# Mutating a nanobody against a Liquorilactobacillus protein

The target was a diguanylate cyclase phosphodiesterase domain-containing protein from Liquorilactobacillus: MYRFFAQSQVNTRTRSLIGYEMLIREGNDQGWQLPQSFAAIPLAEQISLIKRAGSELALKVESISFNLNQKQFMNDQMAEALCQAQQQIYPITLVVELTEDQTAGTISQQALKRRAMTYLHYGMELSIDDVSTGENTYEKIKFLLPIASEIKVPLQNFRQEHREAEIPGQLIFWRQKARKQNLRLIVEGIESPIDEELLDELALPLRQGYYYGKPHLFKLPNREI

The starting binder was a nanobody (VHH) of 123 residues: QLQLQESGPGLVKPSETLSLTCTVSGGSVGTYKFRWGWIRQPPGKGLEWIGDILANINTRYNPSLENRVTISVDTSKNQFSLKLSSVTAADTAVYYCARFALWSRLDLEGAVRGQGTLVTVSS

Modelled complex:
């Protein structure tokens, strides 16, 4: 059984909810967990989840986001189904979060840009997820920045790698890139008032993290069966 | 410096088509970074989003107006336009052309707007 968990994305300057990141979870008799295989999840079930979320959230948020790796991003059947789902959930914007791919050079930059333009033609937006290193990560993704809407900086990755000292410098670096390219910069993994103070100092109002809410089971109150 | 300038007739007869053009300088209507569109403010009322366009590839319209509204872009002139058909006195308003950031498309106060032009629907 597959359901969405949702994690809120907030604008702290306007004190508003921007949207949700939708996270697929697998349910069993022990509760909810990460899917054993994301590749094994039926396409039709993923699309059904997206359509139901969009219907419930209509006029409540601007966007919902959904994670794709490069293989899924380039899959023709996935792309067709997502574009059709976007038309059905309008005015909610479906944001594709493209995860940084460890298989560098497998898919041409031209092919990735062409697929991204297809998503844009149907009213979707592109987010580049998991930016965690400075110029090297920038060099890998800079070709997409002219057509992307968003980048995400994950503070939790720096903590897991014991690189907390790098956080201010990395936020300044990506803030500059986001400003130059007119991108949303969402900071993830905000867990404490100390994180919030730093982001306030840097004027980074778009945020996601346990401080604002943990991922929770996305319920359909009047339609939950 | 980004500048948006509305142009078009200030008086439109009932049942006719309201037509406005926005000329953009200091930016490009062909960019994928912003949506270009129209807001109106009827007398004594708040701002109402009419619709917007992303480059020449995707349009969005206020559902209450979508059967009467057309927004288009001319990238060669760096302009975008509004046509609102079958107007009535209820369509009398100050019309603004605007640039919306993708991330704040529902934030009408945060849009970069032109000076505005009063359009009166009257016999």
């Amino acid at each position: 059984m597959y359901r969405f968990f949702a994690q809120s994305q907030v604008n702290t300057r306007t004190r508003s909810l921007i949207g949700y990141e939708m996270l697929i979870r697998e349910g069993n008799d022990q509760g909810w967990q990460l899917p054993q295989s994301f590749a094994a999840i039926p396409l039709a079930e993923q699309i059904s989840l997206i359509k139901r979320a969009g219907s419930e959230l209509a006029l409540k948020v601007e966007s919902i986001s959904f994670n794709l790796n490069q293989k899924q991003f380039m899959n023709d059947q996935m792309a067709e189904a997502l574009c059709q789902a976007q038309q059905q959930i309008y005015p909610i914007t479906l944001v594709v979060e493209l995860t940084e791919d460890q298989t560098a050079g497998t898919i041409s930059q031209q092919a990735l840009k062409r697929r991204a333009m297809t998503y844009l033609h149907y009213g979707m937006e592109l987010s580049i997820d998991d930016v965690s290193t400075g110029e090297n990560t920038y060099e890998k993704i800079k070709f997409l920045l002219p057509i992307a809407s968003e980048i995400k900086v994950p503070l939790q990755n720096f903590r897991q790698e014991h690189r907390e000292a790098e956080i201010p410098g990395q936020l300044i670096f990506w803030r500059q890139k986001a400003r130059k390219q007119n991108l949303r910069l969402i900071v993830e993994g905000i867990e404490s008032p100390i994180d919030e103070e730093l982001l306030d100092e840097l004027a980074l109002p778009l945020r996601q993290g346990y401080y604002y809410g943990k991922p929770h089971l996305f319920k359909l109150p009047n339609r939950e069966i | 410096q980004l500048q948006l300038q509305e142009s078009g007739p200030g008086l439109v007869k009932p049942s006719e088509t309201l037509s406005l053009t926005c000329t953009v300088s200091g930016g490009s209507v062909g960019t994928y970074k912003f949506r270009w569109g129209w807001i109106r403010q009827p007398p004594g009322k708040g701002l109402e989003w009419i619709g917007d366009i992303l480059a020449n590839i995707n349009t969005r319209y206020n559902p209450s107006l979508e059967n009467r509204v057309t927004i288009s872009v001319d990238t060669s002139k760096n302009q975008f336009s509004l046509k609102l058909s079958s107007v009535t006195a209820a369509d009398t308003a100050v019309y603004y052309c605007a640039r919306f950031a993708l991330w704040s498309r529902l934030d009408l106060e945060g849009a970069v707007r032109g000076q505005g032009t009063l359009v009166t629907v009257s016999s």

The site combined target helices carrying M117, L120, H121, L145 to I147 and Q181 with loop residues such as E62, Y90 and N182, and a strand bearing R184. All three of the nanobody's binding loops (CDRs) touched it. Residues are numbered sequentially along each chain, without an antibody numbering scheme.

Every structure and outcome here came from a computational prediction, and none was measured in a lab. Each mutant was built on the best design so far, called the working design, and compared with it.

## R60->A

Applied to the starting design, R60->A was predicted to disfavor binding. In CDR2, R60 had rested against the target's loop residue Y90, and with alanine the binder could not be placed reliably. Arginine can lay a long, flat-ended side chain along an aromatic ring, a surface that a methyl group probably could not replace. R60 stayed.

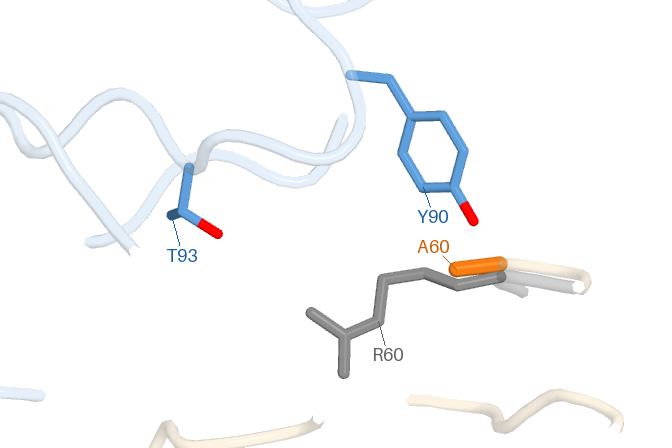
R60->A beside target Y90 and T93, with the old side chain in gray, the new one in orange and target residues in blue. In every panel, a dashed line is a polar contact in that particular model; the text counts only contacts that most of the models share.

## K33->Y/F34->Q

With K33->Y/F34->Q, the nanobody was expected to bind far less strongly. In CDR1, K33 had hydrogen-bonded to the target backbone at L145, A148 and Q181, while F34 lay against target N182. The mutant had no dependable pose. Lysine's ammonium group can serve several carbonyl oxygens at once, which tyrosine cannot, although the loss of the F34 ring may also have mattered. Both mutations were dropped.

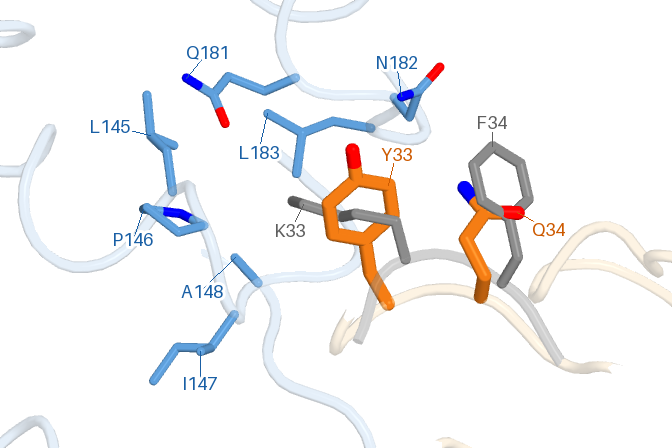
K33->Y/F34->Q laid onto the earlier pose, near target L145, A148, Q181 and N182.

## N58->S

Predicted affinity for N58->S was severely compromised. N58 in CDR2 had sat against target G123, and the serine version found no convincing placement. Glycine leaves the backbone exposed to a neighbor's close approach, and serine may have been too short to fill that space. Asparagine was kept.

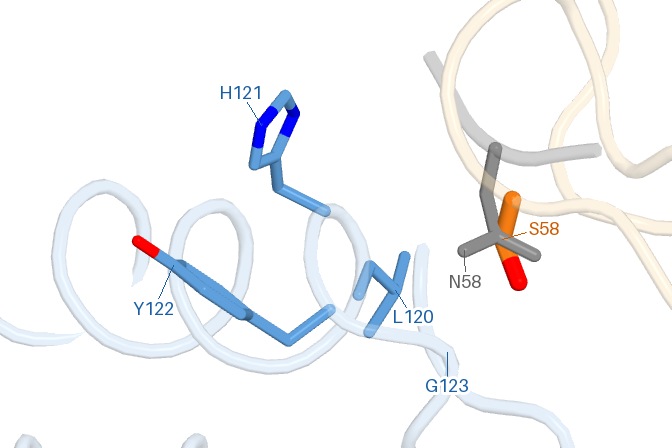
N58->S next to the target stretch from L120 to G123.

## N58->R/W103->Y

Modeling suggested that, upon N58->R/W103->Y, the binder lost much of its affinity. Previously N58 had touched target G123 and W103, in CDR3, had leaned on target R184. Afterward the pose was too uncertain to read. Since both a smaller and a larger residue at 58 accompanied large losses, asparagine's size may have suited the spot, but the tyrosine's share could not be separated. Neither mutation was retained.

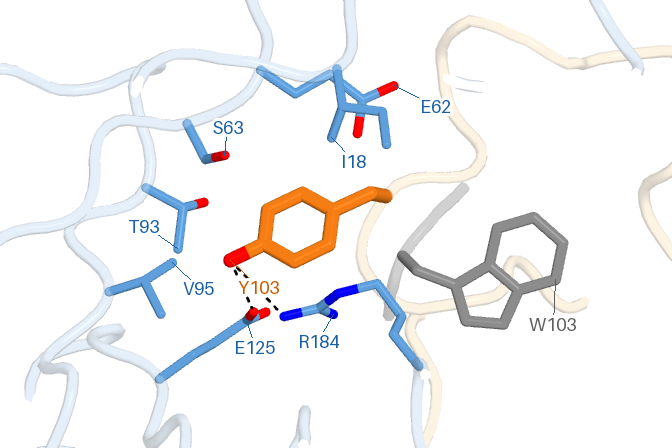
The W103->Y mutation among target residues including E62, E125 and R184.

## R60->W/R105->T

The R60->W/R105->T change seemed to hurt predicted binding badly. The binder's R60 had contacted target Y90, and R105 in CDR3 had contacted target E62. No trustworthy arrangement emerged without them. Tryptophan may have been too bulky beside Y90, or threonine may have lacked the reach and charge to suit a glutamate. The working design kept both arginines.

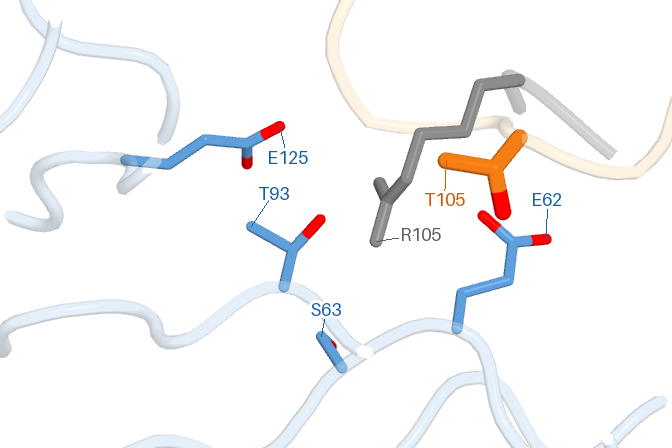
R105->T laid onto the earlier pose, with target E62, S63, T93 and E125.

## Y32->M

In the prediction, Y32->M disfavored binding. Y32 in CDR1 had nestled against M117 and I147, hydrophobic residues on the target's helices, and the mutant's position on the target was unclear. Methionine is also hydrophobic, so the patch may have preferred a broad, rigid ring to a flexible chain. Tyrosine stayed.

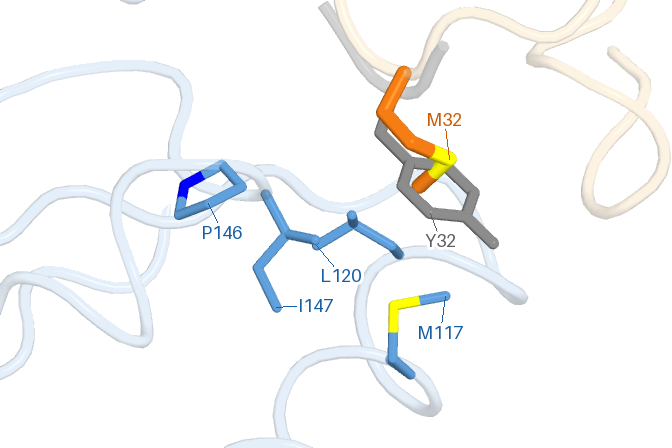
Y32->M facing target M117, L120, P146 and I147.

## Y61->F

Carrying Y61->F, the binder was expected to hold the target about as strongly as before. This CDR2 residue hydrogen-bonded to target Y90 through its own backbone, and phenylalanine kept that bond. The tyrosine hydroxyl therefore appeared dispensable, but removing it brought no clear gain and the mutation was not adopted.

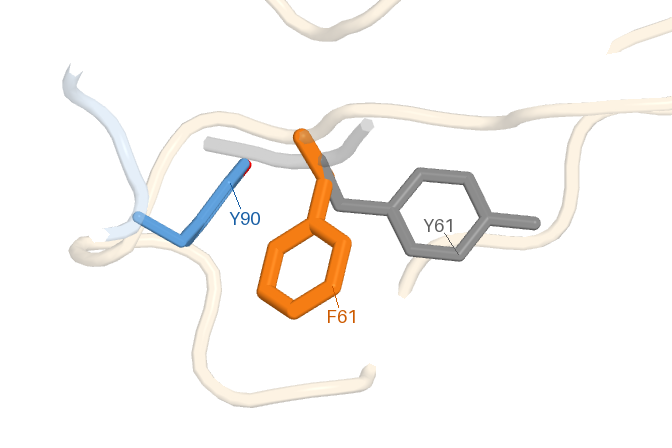
Y61->F alongside target Y90.

## K33->I

For K33->I, computed affinity fell sharply. Besides its hydrogen bonds to the target backbone, the binder's K33 had fitted against target P146, Q181 and N182. Isoleucine gave no reliable complex. Its branched side chain cannot donate a hydrogen bond, and because F34 was untouched this time, the result pointed to the lysine itself. K33 was retained.

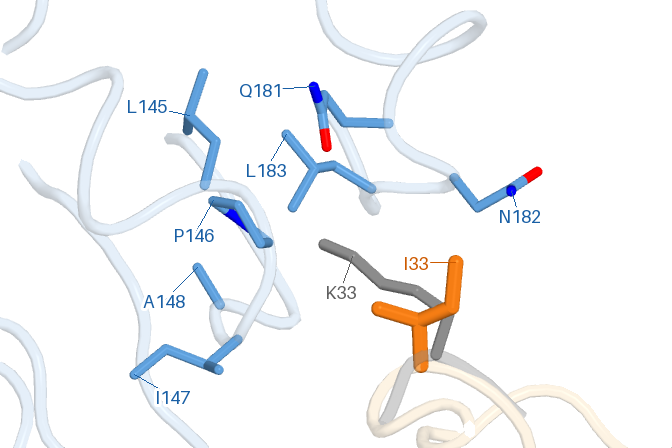
K33->I laid onto the earlier pose, amid target L145 to A148 and Q181 to L183.

## Y61->R

Modeling suggested that the binder roughly retained its affinity upon Y61->R. The backbone hydrogen bond to target Y90 disappeared, and arginine only grazed that residue. Together with the phenylalanine mutant, this implied that neither the side chain nor the bond at position 61 contributed much. The working design was unchanged.

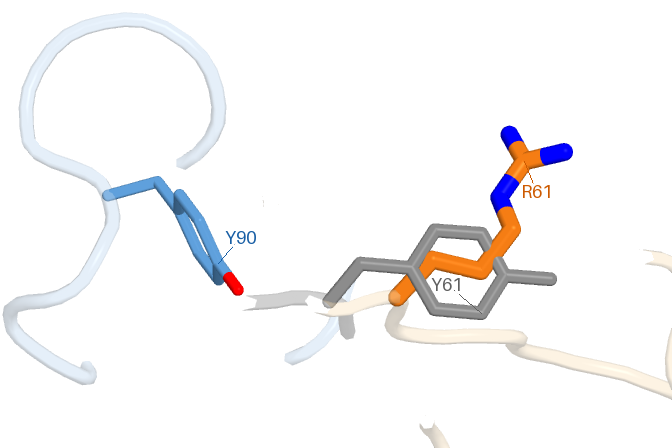
Y61->R near target Y90.

## I57->N/L102->N

The I57->N/L102->N pair appeared to do heavy damage to modeled binding. I57 in CDR2 had covered L120 and H121 on a target helix, and L102 in CDR3 had touched target S149. The mutant could not be docked with confidence. Swapping hydrocarbon for polar amides probably weakened the packing, though either mutation could have been responsible. Both were discarded.

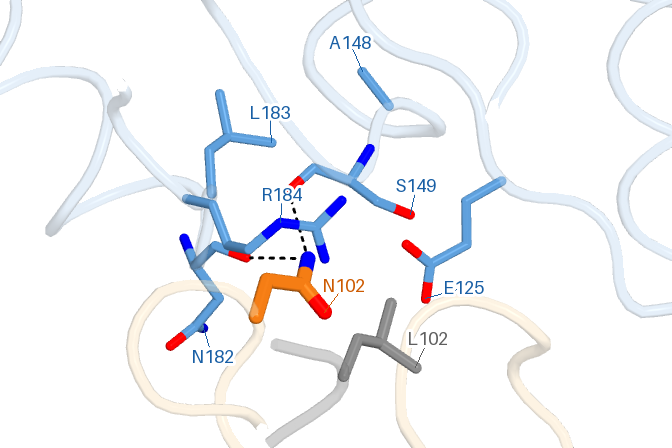
The L102->N mutation near target E125, S149 and R184.

## A101->G/S104->G

Applied to the working design, A101->G/S104->G was predicted to favor binding. Neither CDR3 position did much directly: before and after, 101 had no consistent target contact and 104 merely brushed target E62.

The differences lay elsewhere. The binder's W49 now met target P91, its E66 hydrogen-bonded to target Y90, and its W103 reached target L206. Meanwhile Y61 lost its bond to target Y90, and L102 left target S149. Glycine permits backbone shapes that other residues resist, so the loop may have settled more comfortably. Neither mutation was tested alone, and both entered the working design.

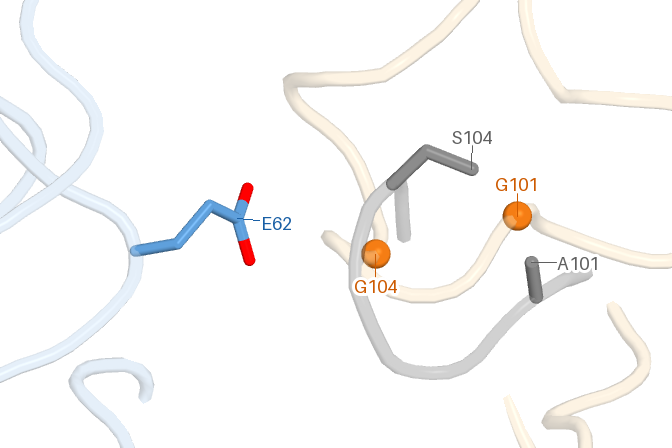
A101->G/S104->G shown with target E62.

## F34->L/L106->I

With F34->L/L106->I, the new working design was expected to bind less strongly. Leucine at 34 lost the contact that phenylalanine had made with target N182. In CDR3, isoleucine at 106 still touched target V61 and E62, but its backbone no longer hydrogen-bonded to E62. The binder's I57 also came away from target L120. Shorter reach at 34 or branching near the backbone at 106 could have explained the decline, and the pair was set aside.

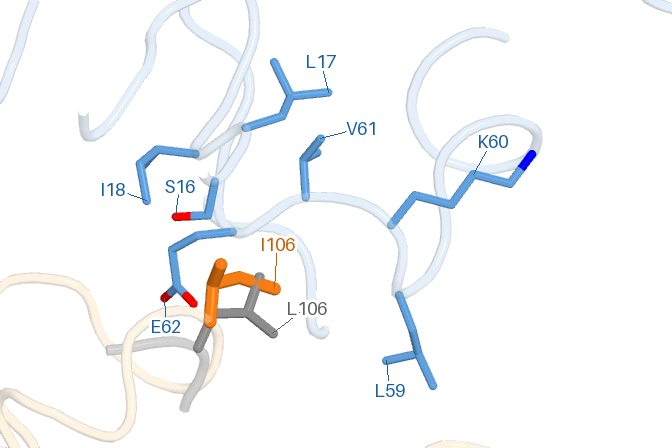
The L106->I mutation beside target residues including V61 and E62.

## W103->R

Predicted affinity for W103->R was improved. In the working design, tryptophan had lain against target I18, R184, I186 and L206. Arginine instead formed salt bridges with target E62 and E125 and touched T93. Pairing with those glutamates apparently outweighed both the lost hydrophobic packing and the nearby positive charge of target R184.

The binder also shifted, which may have contributed. Its Y32 gained contacts with target L120 and I147, and its I57 backbone hydrogen-bonded to target H121. In exchange, W49 left target P91, N58 stopped resting on target G123, and R60 lost a hydrogen bond to target T93. R103 joined the two glycines in the working design.

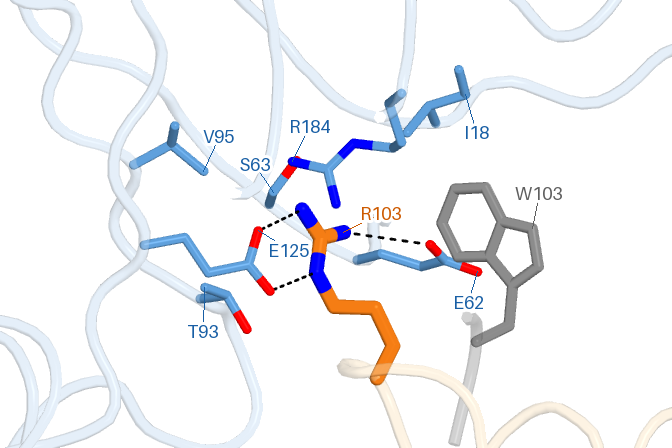
W103->R with the old binder laid onto the new pose, near target E62, T93, E125 and R184.

## L102->R

Modeling indicated that L102->R cost the binder affinity. L102 had by now settled against target E125 and S149. Arginine kept touching E125, without a salt bridge, and hydrogen-bonded to the backbone of target M124, while the binder's R103 gained a hydrogen bond to target S63. These added bonds did not explain the decline. Losing the S149 contact, or partly burying another charge beside R103, may have cost more than they returned. Leucine stayed.

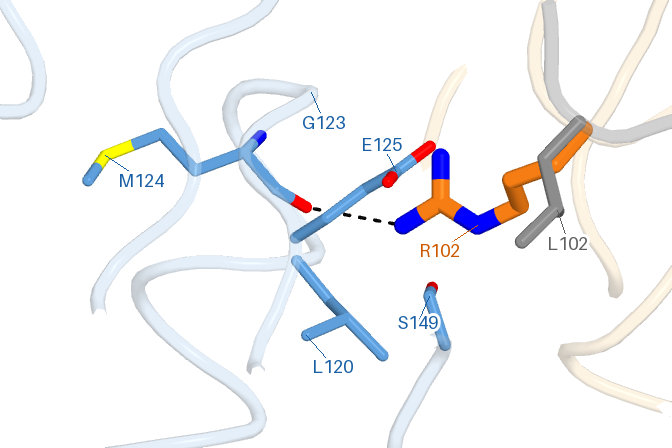
L102->R among target residues including M124, E125 and S149.

## K33->L/F34->H

The K33->L/F34->H change seemed to hurt greatly in the prediction. The binder's K33 had still been bonded to the target backbone, with F34 against target N182, and the mutant yielded no credible binding mode. Histidine's role was not isolated, but leucine, like tyrosine and isoleucine, lacked the ammonium group that probably anchored CDR1. The mutations were not kept.

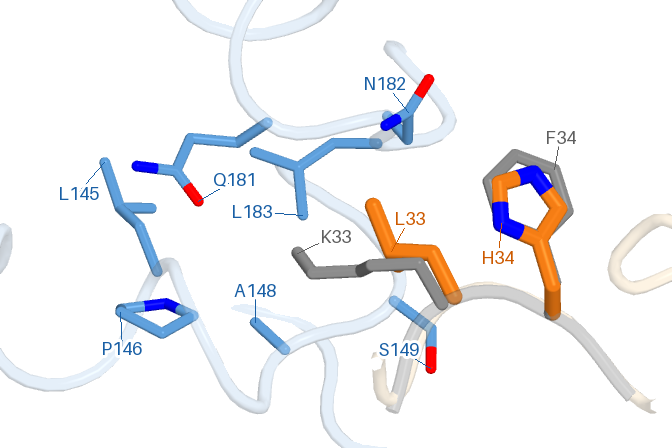
K33->L/F34->H laid onto the earlier pose, by target L145, A148, Q181 and N182.

## The final design and what the target wanted

The best design carried A101->G/W103->R/S104->G: QLQLQESGPGLVKPSETLSLTCTVSGGSVGTYKFRWGWIRQPPGKGLEWIGDILANINTRYNPSLENRVTISVDTSKNQFSLKLSSVTAADTAVYYCARFGLRGRLDLEGAVRGQGTLVTVSS

It was predicted to bind far better than the starting nanobody, with moderate confidence in the modeled interface.

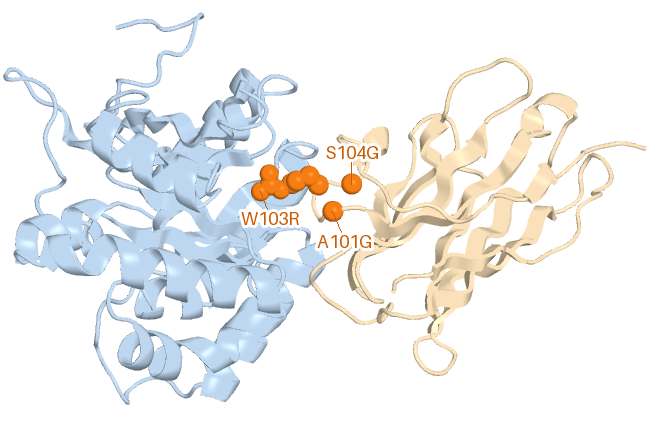
The whole final complex, with the target in pale blue, the binder in pale orange and the side chains that differ from the start as orange spheres.

In CDR1, the predictions favored lysine at 33, donating hydrogen bonds to the target backbone at L145, A148 and Q181, and an aromatic ring at 32 over target M117, L120 and I147. In CDR2, they favored asparagine at 58, which ended up bonded to the backbone of target H121, and a long arginine at 60 against target Y90. Hydrophobic F34 and I57 also lined the interface, though each was only mutated with a partner. Position 61 tolerated both replacements tried.

In CDR3, the preferred combination was leucine at 102 and a positive side chain at 103 reaching target E62 and E125, flanked by glycines at 101 and 104. The predictions argued against replacing K33 or N58, removing the ring at 32, trimming R60 to alanine, or placing another arginine at 102.